Q: The target is a DUF7455 domain-containing protein from unclassified Caudoviricetes, possibly just one domain of it: MEPVVAEPEVEATEERPLSNRLNHSDRCDACGAQAFVWATMPNAKEGLRYCSHHFNKYEAKLREYAIDIVDERYKINLKASASSPD

The starting binder is a nanobody: QVQLVESGGGLVQAGGSLRLSCAASGFTFSSNNMYWYRQAPGKEREWVAAILVFVNAEEYADSVKGRFTISRDNAKNTVYLQMNSLKPEDTAVYYCYVRSGGDYWGQGTQVTVSA

Co-folded model of the target and the binder:
């Protein structure tokens, strides 16, 4: 008897892929620094991009209005998440 | 056709004030951030101020904080820059900017601040 594979839930928690949508050319719409967050807003033609500073500053309001938020701030903390000490 | 038309520039003595206007059309004005940039002779264009939709906030370059105020009137599709306590180093062509399916700039309006 083969139980149902639980992959569906695992994939949801991985969200990796939220992706790799942003790159070093994407600029914060508040200040022009490199952006690490993309927010999809109602009635806007394009998503809004934020550096970590301005996303942190505006996060509550952005989460209130955004249809979707793609958070790539992990890219800033890759060394910390790697847990270098073996 | 996105259009941005700046006005309100001129010659003013140091310490004086001016209000710039940018009339916008061809996009959903109330759903887009609006920006002011400026370019002084021999320098690169620099960001001055932004008025940010959805978060209802304004951001300013350090060199103008406390002296300049960006605002908008959605009924008139117009963004403003109130410039107080003007200094000779504020002399520049001021540009309105929007990113809406592309990068769009106005023609610019000259501001000259004499010592």
């Amino acid at each position: 008897m083969e139980p149902v594979v639980a992959e569906p839930e695992v994939e949801a928690t991985e969200e990796r892929p939220l992706s790799n949508r942003l790159n070093h050319s994407d600029r914060c719409d508040a200040c022009g620094a490199q952006a690490f967050v993309w927010a999809t807003m109602p009635n806007a033609k394009e998503g809004l991009r934020y550096c970590s500073h301005h996303f942190n500053k505006y996060e509550a309001k952005l989460r209130e209005y955004a249809i979707d938020i793609v958070d790539e701030r992990y890219k800033i903390n890759l060394k910390a998440s790697a847990s270098s000490p073996d | 056709q996105v259009q941005l038309v700046e006005s309100g520039g001129g010659l003013v003595q140091a310490g004086g004030s001016l209000r710039l206007s940018c009339a916008a059309s061809g996009f959903t004005f109330s759903s887009n951030n609006m920006y002011w940039y400026r370019q002084a002779p021999g320098k690169e264009r620099e960001w001055v101020a932004a008025i940010l939709v959805f978060v209802n906030a304004e951001e300013y370059a350090d060199s103008v904080k406390g002296r300049f105020t960006i605002s908008r009137d959605n009924a008139k599709n117009t963004v403003y820059l109130q410039m107080n306590s003007l200094k000779p180093e504020d002399t520049a062509v001021y540009y309105c900017y929007v990113r809406s399916g592309g990068d769009y700039w106005g023609q610019g309006t000259q501001v000259t601040v004499s010592a």

What does the site look like?

A: The target offers a helical face with H54, K57, Y58, K61, L62 and Y65, strands carrying W38, L48, R49 and Y50, and loops that include D29, A30 and the stretch from M41 to G47. The nanobody's CDR2 lies mostly against the helical face, while CDR1 and CDR3 meet the loops. Numbering is sequential along each chain, not by an antibody scheme. All structures and binding effects here are computed, not measured.

Q: What does S31G+R99Y+S100H do to the starting design?

A: It underperforms in silico. Binder S31 in CDR1 rests on target N43. In CDR3, R99 forms salt bridges with target D29 and E46, and S100 grazes K45 and E46. The mutant cannot be placed reliably, so its contacts are unknown and no single mutation can be blamed.

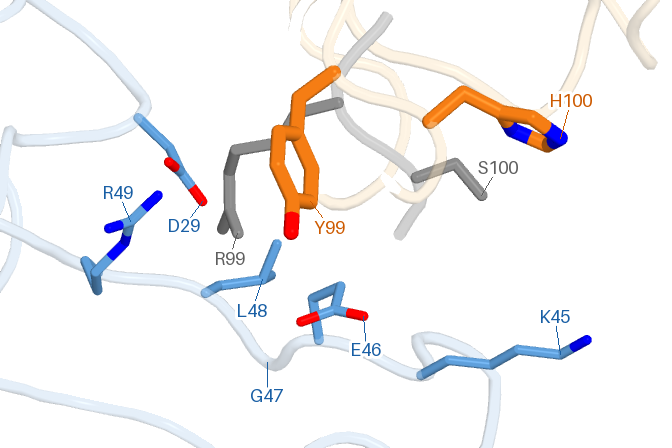
R99Y and S100H near target D29, E46 and R49, with old side chains gray, new ones orange and target residues blue. Here and below, any dashes link polar atoms that lie close in one sampled model; the text goes by what most predictions agree on, which may be fewer bonds.

Q: What about L52N?

A: It is predicted to bind worse. Binder L52 in CDR2 lies against target A30 and Y58. The mutant's position is uncertain, but a polar amide probably suits that methyl group and aromatic ring less than leucine does.

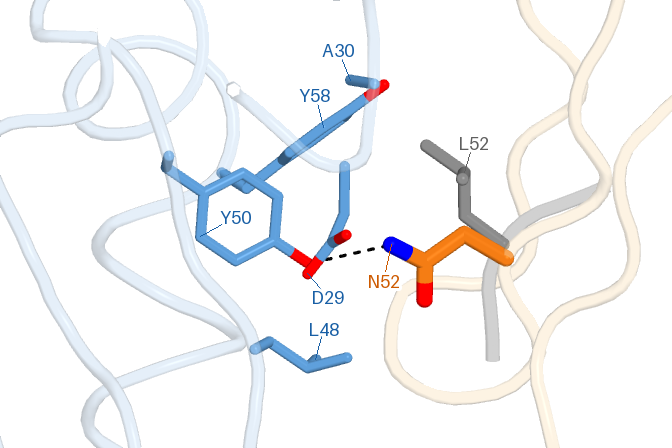
L52N beside target A30, Y50 and Y58.

Q: And S31T+E59D+G101S?

A: Computed binding goes down, and no dependable complex emerges. Binder E59 in CDR2 hydrogen-bonds to target H54 and Y58 and pairs with K57, while the backbone of binder G101 bonds to target E46. The shorter aspartate may fall short of its partners, though either accompanying mutation could be responsible.

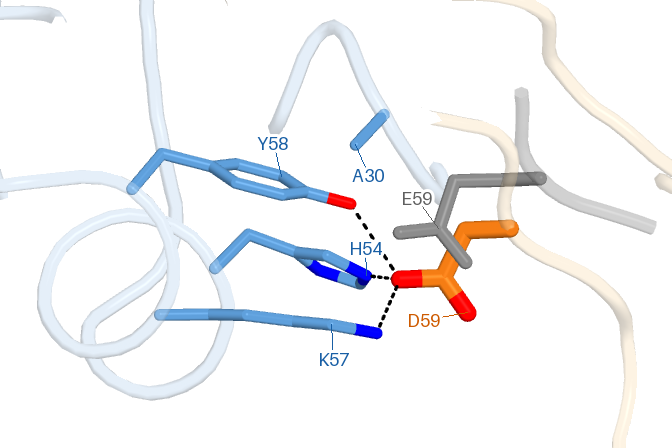
E59D with target H54, K57 and Y58.

Q: How does S31L+N33K+Y35T fare?

A: By the model, it is less likely to bind. All three lie in CDR1, where N33 brushes target D29 and L48, and Y35 leans on D29 and hydrogen-bonds to its backbone. Lysine might seem a natural partner for that aspartate, but the docking is too uncertain to show what any of the new residues does.

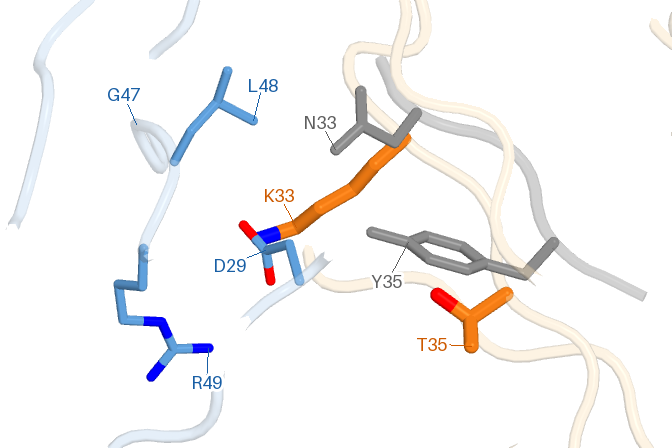
N33K and Y35T near target D29, L48 and R49.

Q: What happens with F54Y?

A: Predicted binding is essentially unchanged. Binder F54 in CDR2 sits among target M41, A44, L48 and Y65, a largely nonpolar group suited to a ring. Tyrosine keeps these contacts except A44, and its hydroxyl finds no partner. The working design is still the starting sequence.

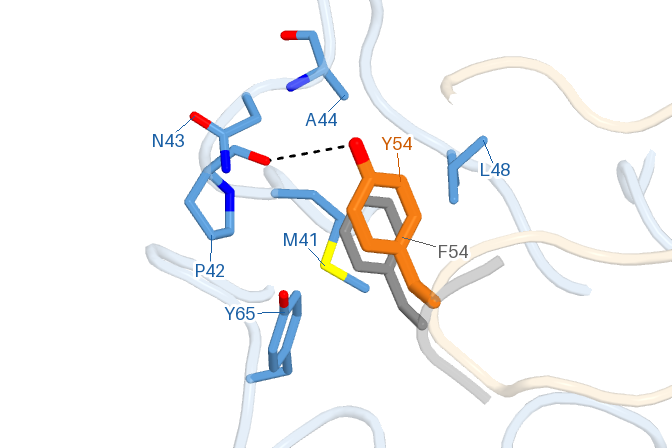
F54Y among target M41, A44, L48 and Y65.

Q: And N33S?

A: This mutant underperforms in silico and has no trustworthy placement. Binder N33 makes only glancing contact with target D29 and L48, so the contacts do not explain the loss.

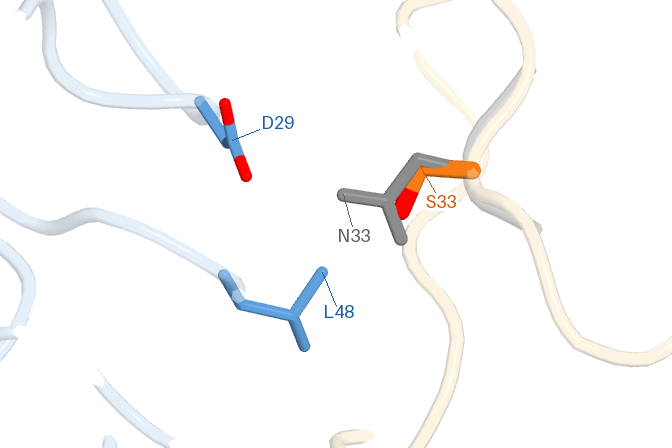
N33S next to target D29 and L48.

Q: What comes of S31H+V55L+R99L?

A: Predicted binding is reduced. Binder V55 in CDR2 nestles against target Y58, K61 and L62, with a backbone hydrogen bond to K61. Leucine might crowd that spot, but the mutant also alters the residue facing target N43 and removes R99's charge. With the complex unresolved, these effects cannot be separated.

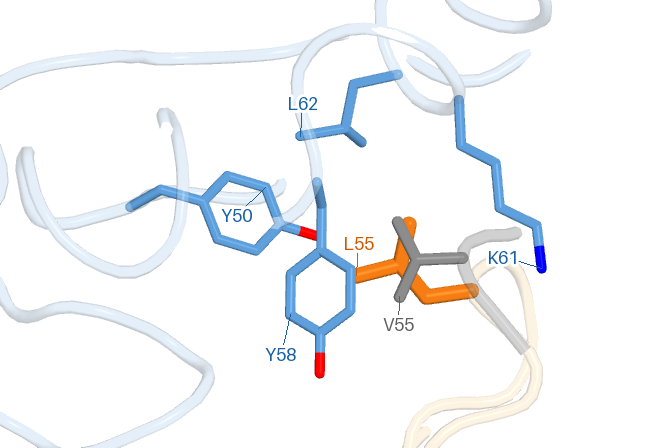
V55L beside target Y58, K61 and L62.

Q: What does S100E do?

A: Computed binding stays about level. Binder S100 only skims target K45 and E46. Glutamate rests against K45 without forming a salt bridge, which suggests that an opposite charge nearby is not enough at the edge of the site. It is not kept.

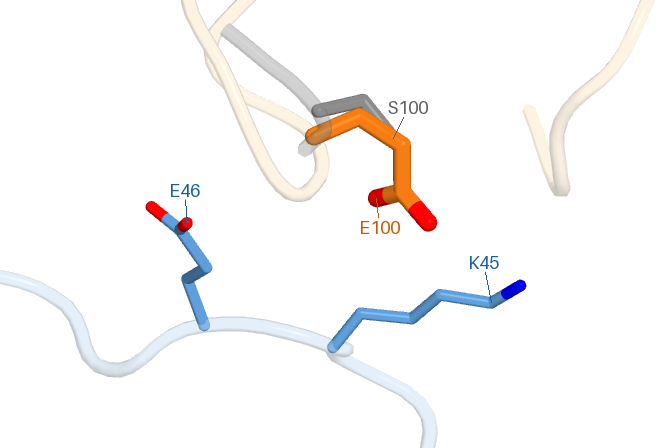
S100E near target K45 and E46.

Q: And Y35H?

A: It performs much like the working design in silico. Histidine preserves tyrosine's packing on target D29 and the hydrogen bond to its backbone. Elsewhere, binder framework residue W47 gains contact with target A30, while binder R99 loses its salt bridge to D29. These shifts may offset each other, and the mutation is left behind.

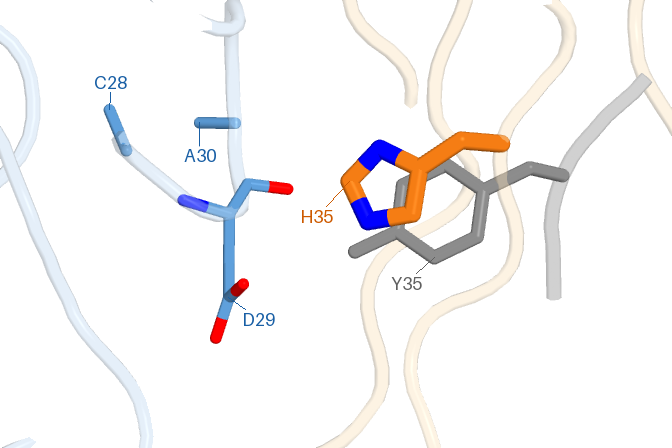
Y35H with target C28, D29 and A30.

Q: How about Y35F+R99K+S100G?

A: The mutant is predicted to bind worse, and where it sits is unclear. Phenylalanine lacks the hydroxyl of binder Y35, lysine keeps R99's charge with fewer hydrogen-bond donors for target D29 and E46, and glycine may loosen CDR3. Any of these could contribute.

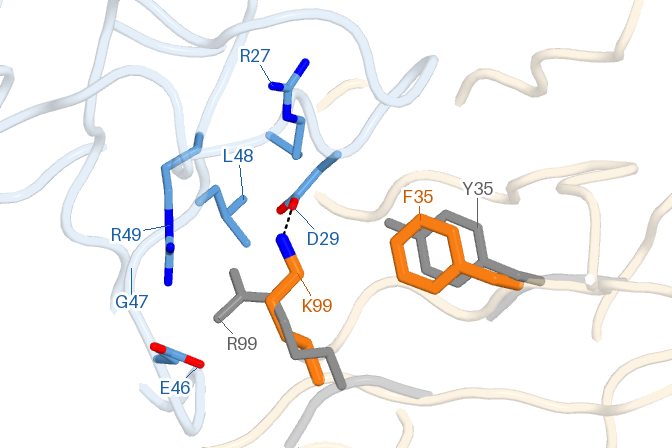
R99K and Y35F around target D29, E46 and R49.

Q: What about N33G?

A: Computed binding falls, again without a reliable placement. Both serine and glycine now underperform at binder position 33. That suggests asparagine matters more than its light touch on target D29 and L48 implies, perhaps by shaping CDR1.

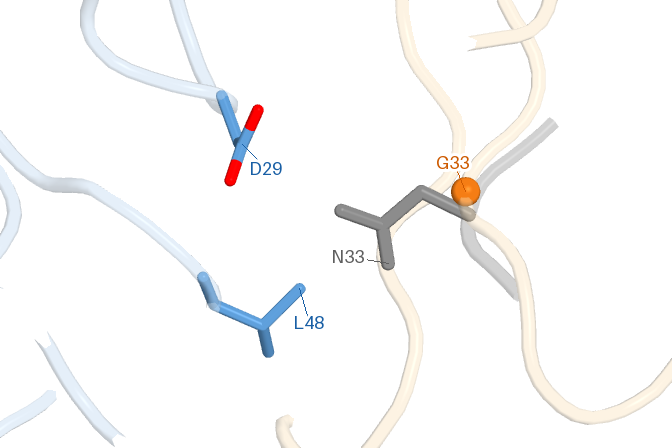
N33G beside target D29 and L48.

Q: What happens with Y35I+A57G+S100T?

A: Predicted binding is greatly improved, and this becomes the working design. Binder I35 still presses on target D29 but gives up tyrosine's hydrogen bond. Binder N33 now packs against D29 and hydrogen-bonds to it, and binder W47 bonds to its backbone. G57 in CDR2 retains only a trace of alanine's contact with target Y58, and T100 just grazes target E46.

There are losses too: binder F54 leaves target L48, and binder R99 loses its salt bridge to D29 and its bond to the G47 backbone. The smaller isoleucine may let N33 and W47 close around D29, but the gain can be credited only to the three mutations together.

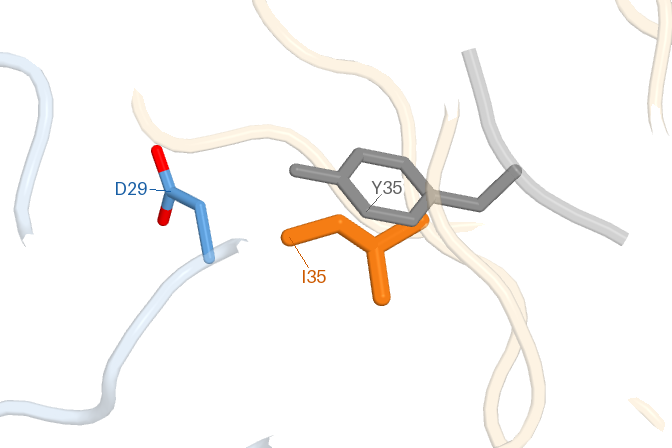
Y35I against target D29.

Q: What does F54Y do in this background?

A: It outperforms the working design in silico and is carried forward. Here binder F54 touches only target M41 and Y65. Tyrosine keeps those, regains L48 and hydrogen-bonds to the backbone of P42, while binder V53 also meets L48. Since the same mutation was neutral earlier, its value seems to depend on how the surrounding interface positions the ring.

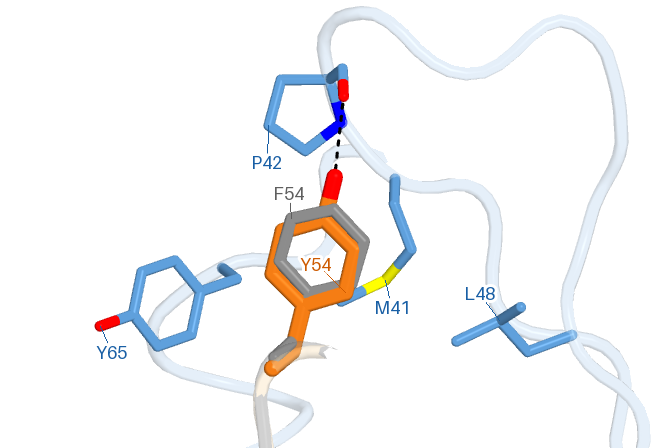
F54Y with target M41, P42, L48 and Y65.

Q: And R99H?

A: The mutant is predicted to bind better and becomes the working design. Binder R99 has a salt bridge to target E46 but also lies against the like-charged R49. Histidine packs on target W38 and R49 instead. Binder N33 gains a hydrogen bond to target Y50, while binder G101 loses its bond to E46. A compact, mostly neutral ring probably eases the repulsion enough to outweigh the lost E46 contacts.

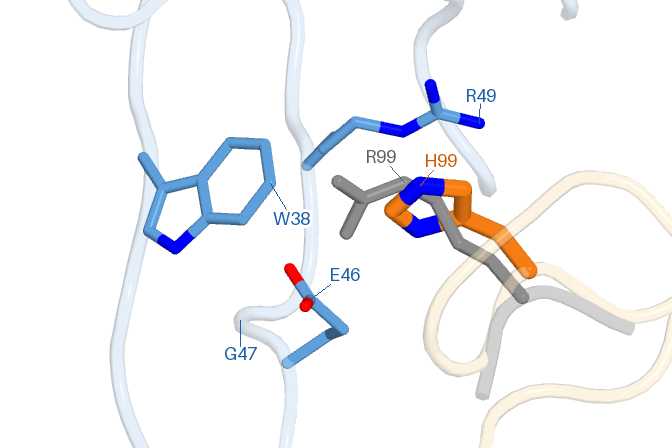
R99H near target W38, E46 and R49.

Q: How does G57F fare?

A: Predicted binding hardly moves. Where binder G57 scarcely reaches target Y58, phenylalanine lies against both K57 and Y58 of the target. Binder E59, however, stops packing on target H54, so one contact may simply be traded for another. Glycine stays.

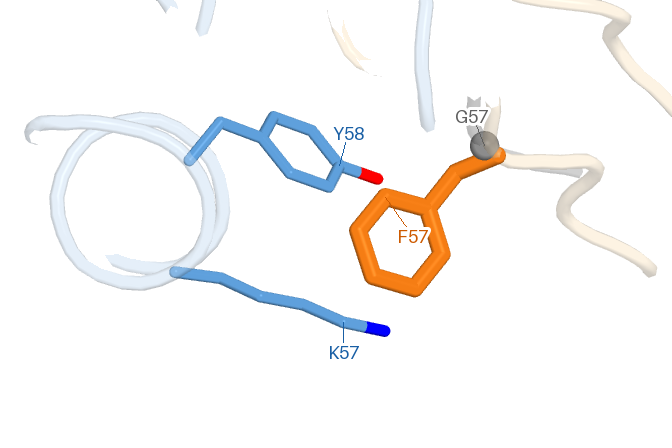
G57F beside target K57 and Y58.

Q: What about E59W?

A: It is less likely to bind, by the model. Binder E59 rests on target A30 and H54, hydrogen-bonds to Y58 and forms a salt bridge with K57. Tryptophan touches all of these and still bonds to Y58, but cannot pair with the lysine's charge. Binder V53 also loses target L48. The broader packing apparently does not make up for those losses.

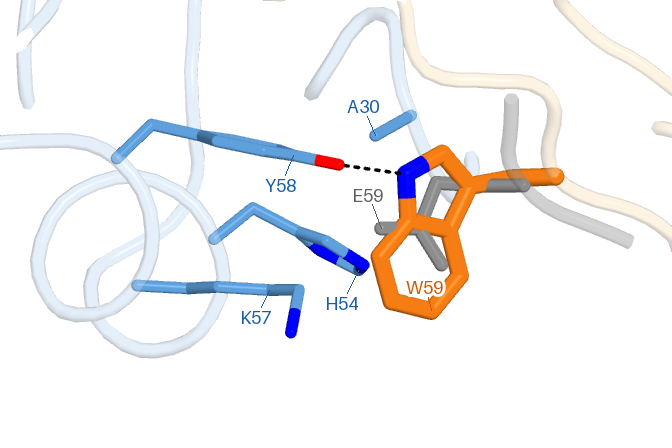
E59W among target A30, H54, K57 and Y58.

Q: And S31R+V55P+H99R?

A: Computed binding drops sharply. Binder R31 only brushes target N43, where serine was packed against it. Binder P55 keeps target Y58 and K61 but loses L62, and proline may strain CDR2. Binder R99 gives up target W38 and brings positive charge back beside R49, while binder E59 slips off target H54. The earlier R99H result suggests arginine accounts for some of the drop, though its share is unknown.

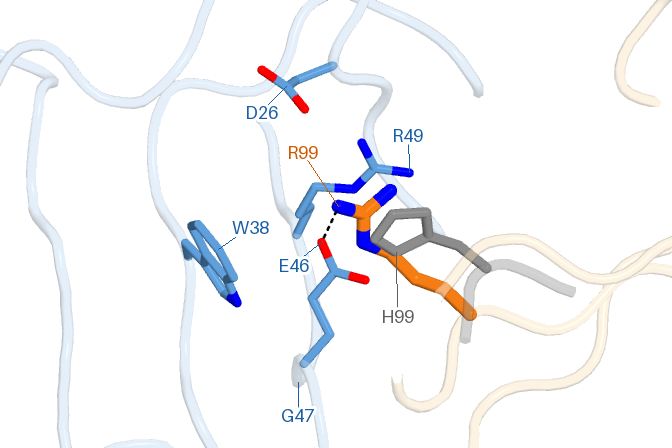
H99R near target W38, E46 and R49.

Q: Which design comes out best overall?

A: The one carrying Y35I+F54Y+A57G+R99H+S100T. It is predicted to bind far better than the start, and its interface is modelled with confidence. Its sequence is: QVQLVESGGGLVQAGGSLRLSCAASGFTFSSNNMIWYRQAPGKEREWVAAILVYVNGEEYADSVKGRFTISRDNAKNTVYLQMNSLKPEDTAVYYCYVHTGGDYWGQGTQVTVSA

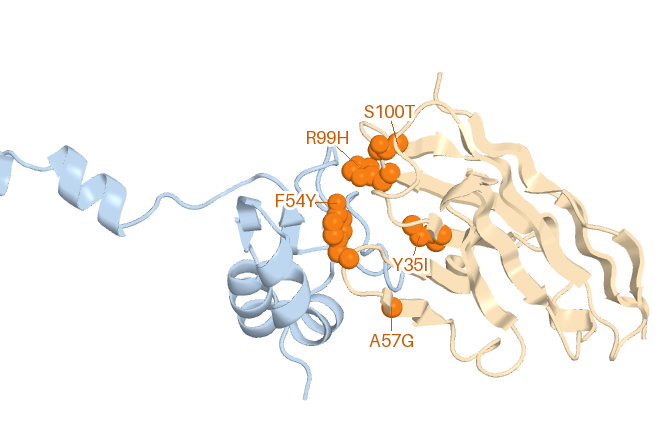
The whole final complex, with the target pale blue, the binder pale orange and side chains that differ from the start as orange spheres.

Q: So what does this target want from a binder?

A: The predictions favor a close fit around target D29. Binder N33 hydrogen-bonds to D29 and Y50, I35 packs on D29, and W47 bonds to its backbone while covering target A30, C31 and G32. Isoleucine's support comes only from a combined mutant.

In CDR2, they favor nonpolar side chains at binder 52, 53 and 55 against target A30, L48, Y58, K61 and L62. Position 54 suits an aromatic ring among target M41, L48 and Y65. Tyrosine has the edge in the later background, although its bond to P42 is absent from the final model. Glutamate at binder 59 supplies both a charge for target K57 and a hydrogen bond to Y58.

In CDR3, they favor histidine at 99 against target W38 and R49, with binder Y97 hydrogen-bonding to R49 and binder D103 pairing with its charge.

The things to avoid are shrinking binder N33, making L52 polar, trading E59's charge for bulk, and placing arginine at 99 beside target R49. Extra contact from phenylalanine at binder 57 or glutamate at 100 brings no predicted gain.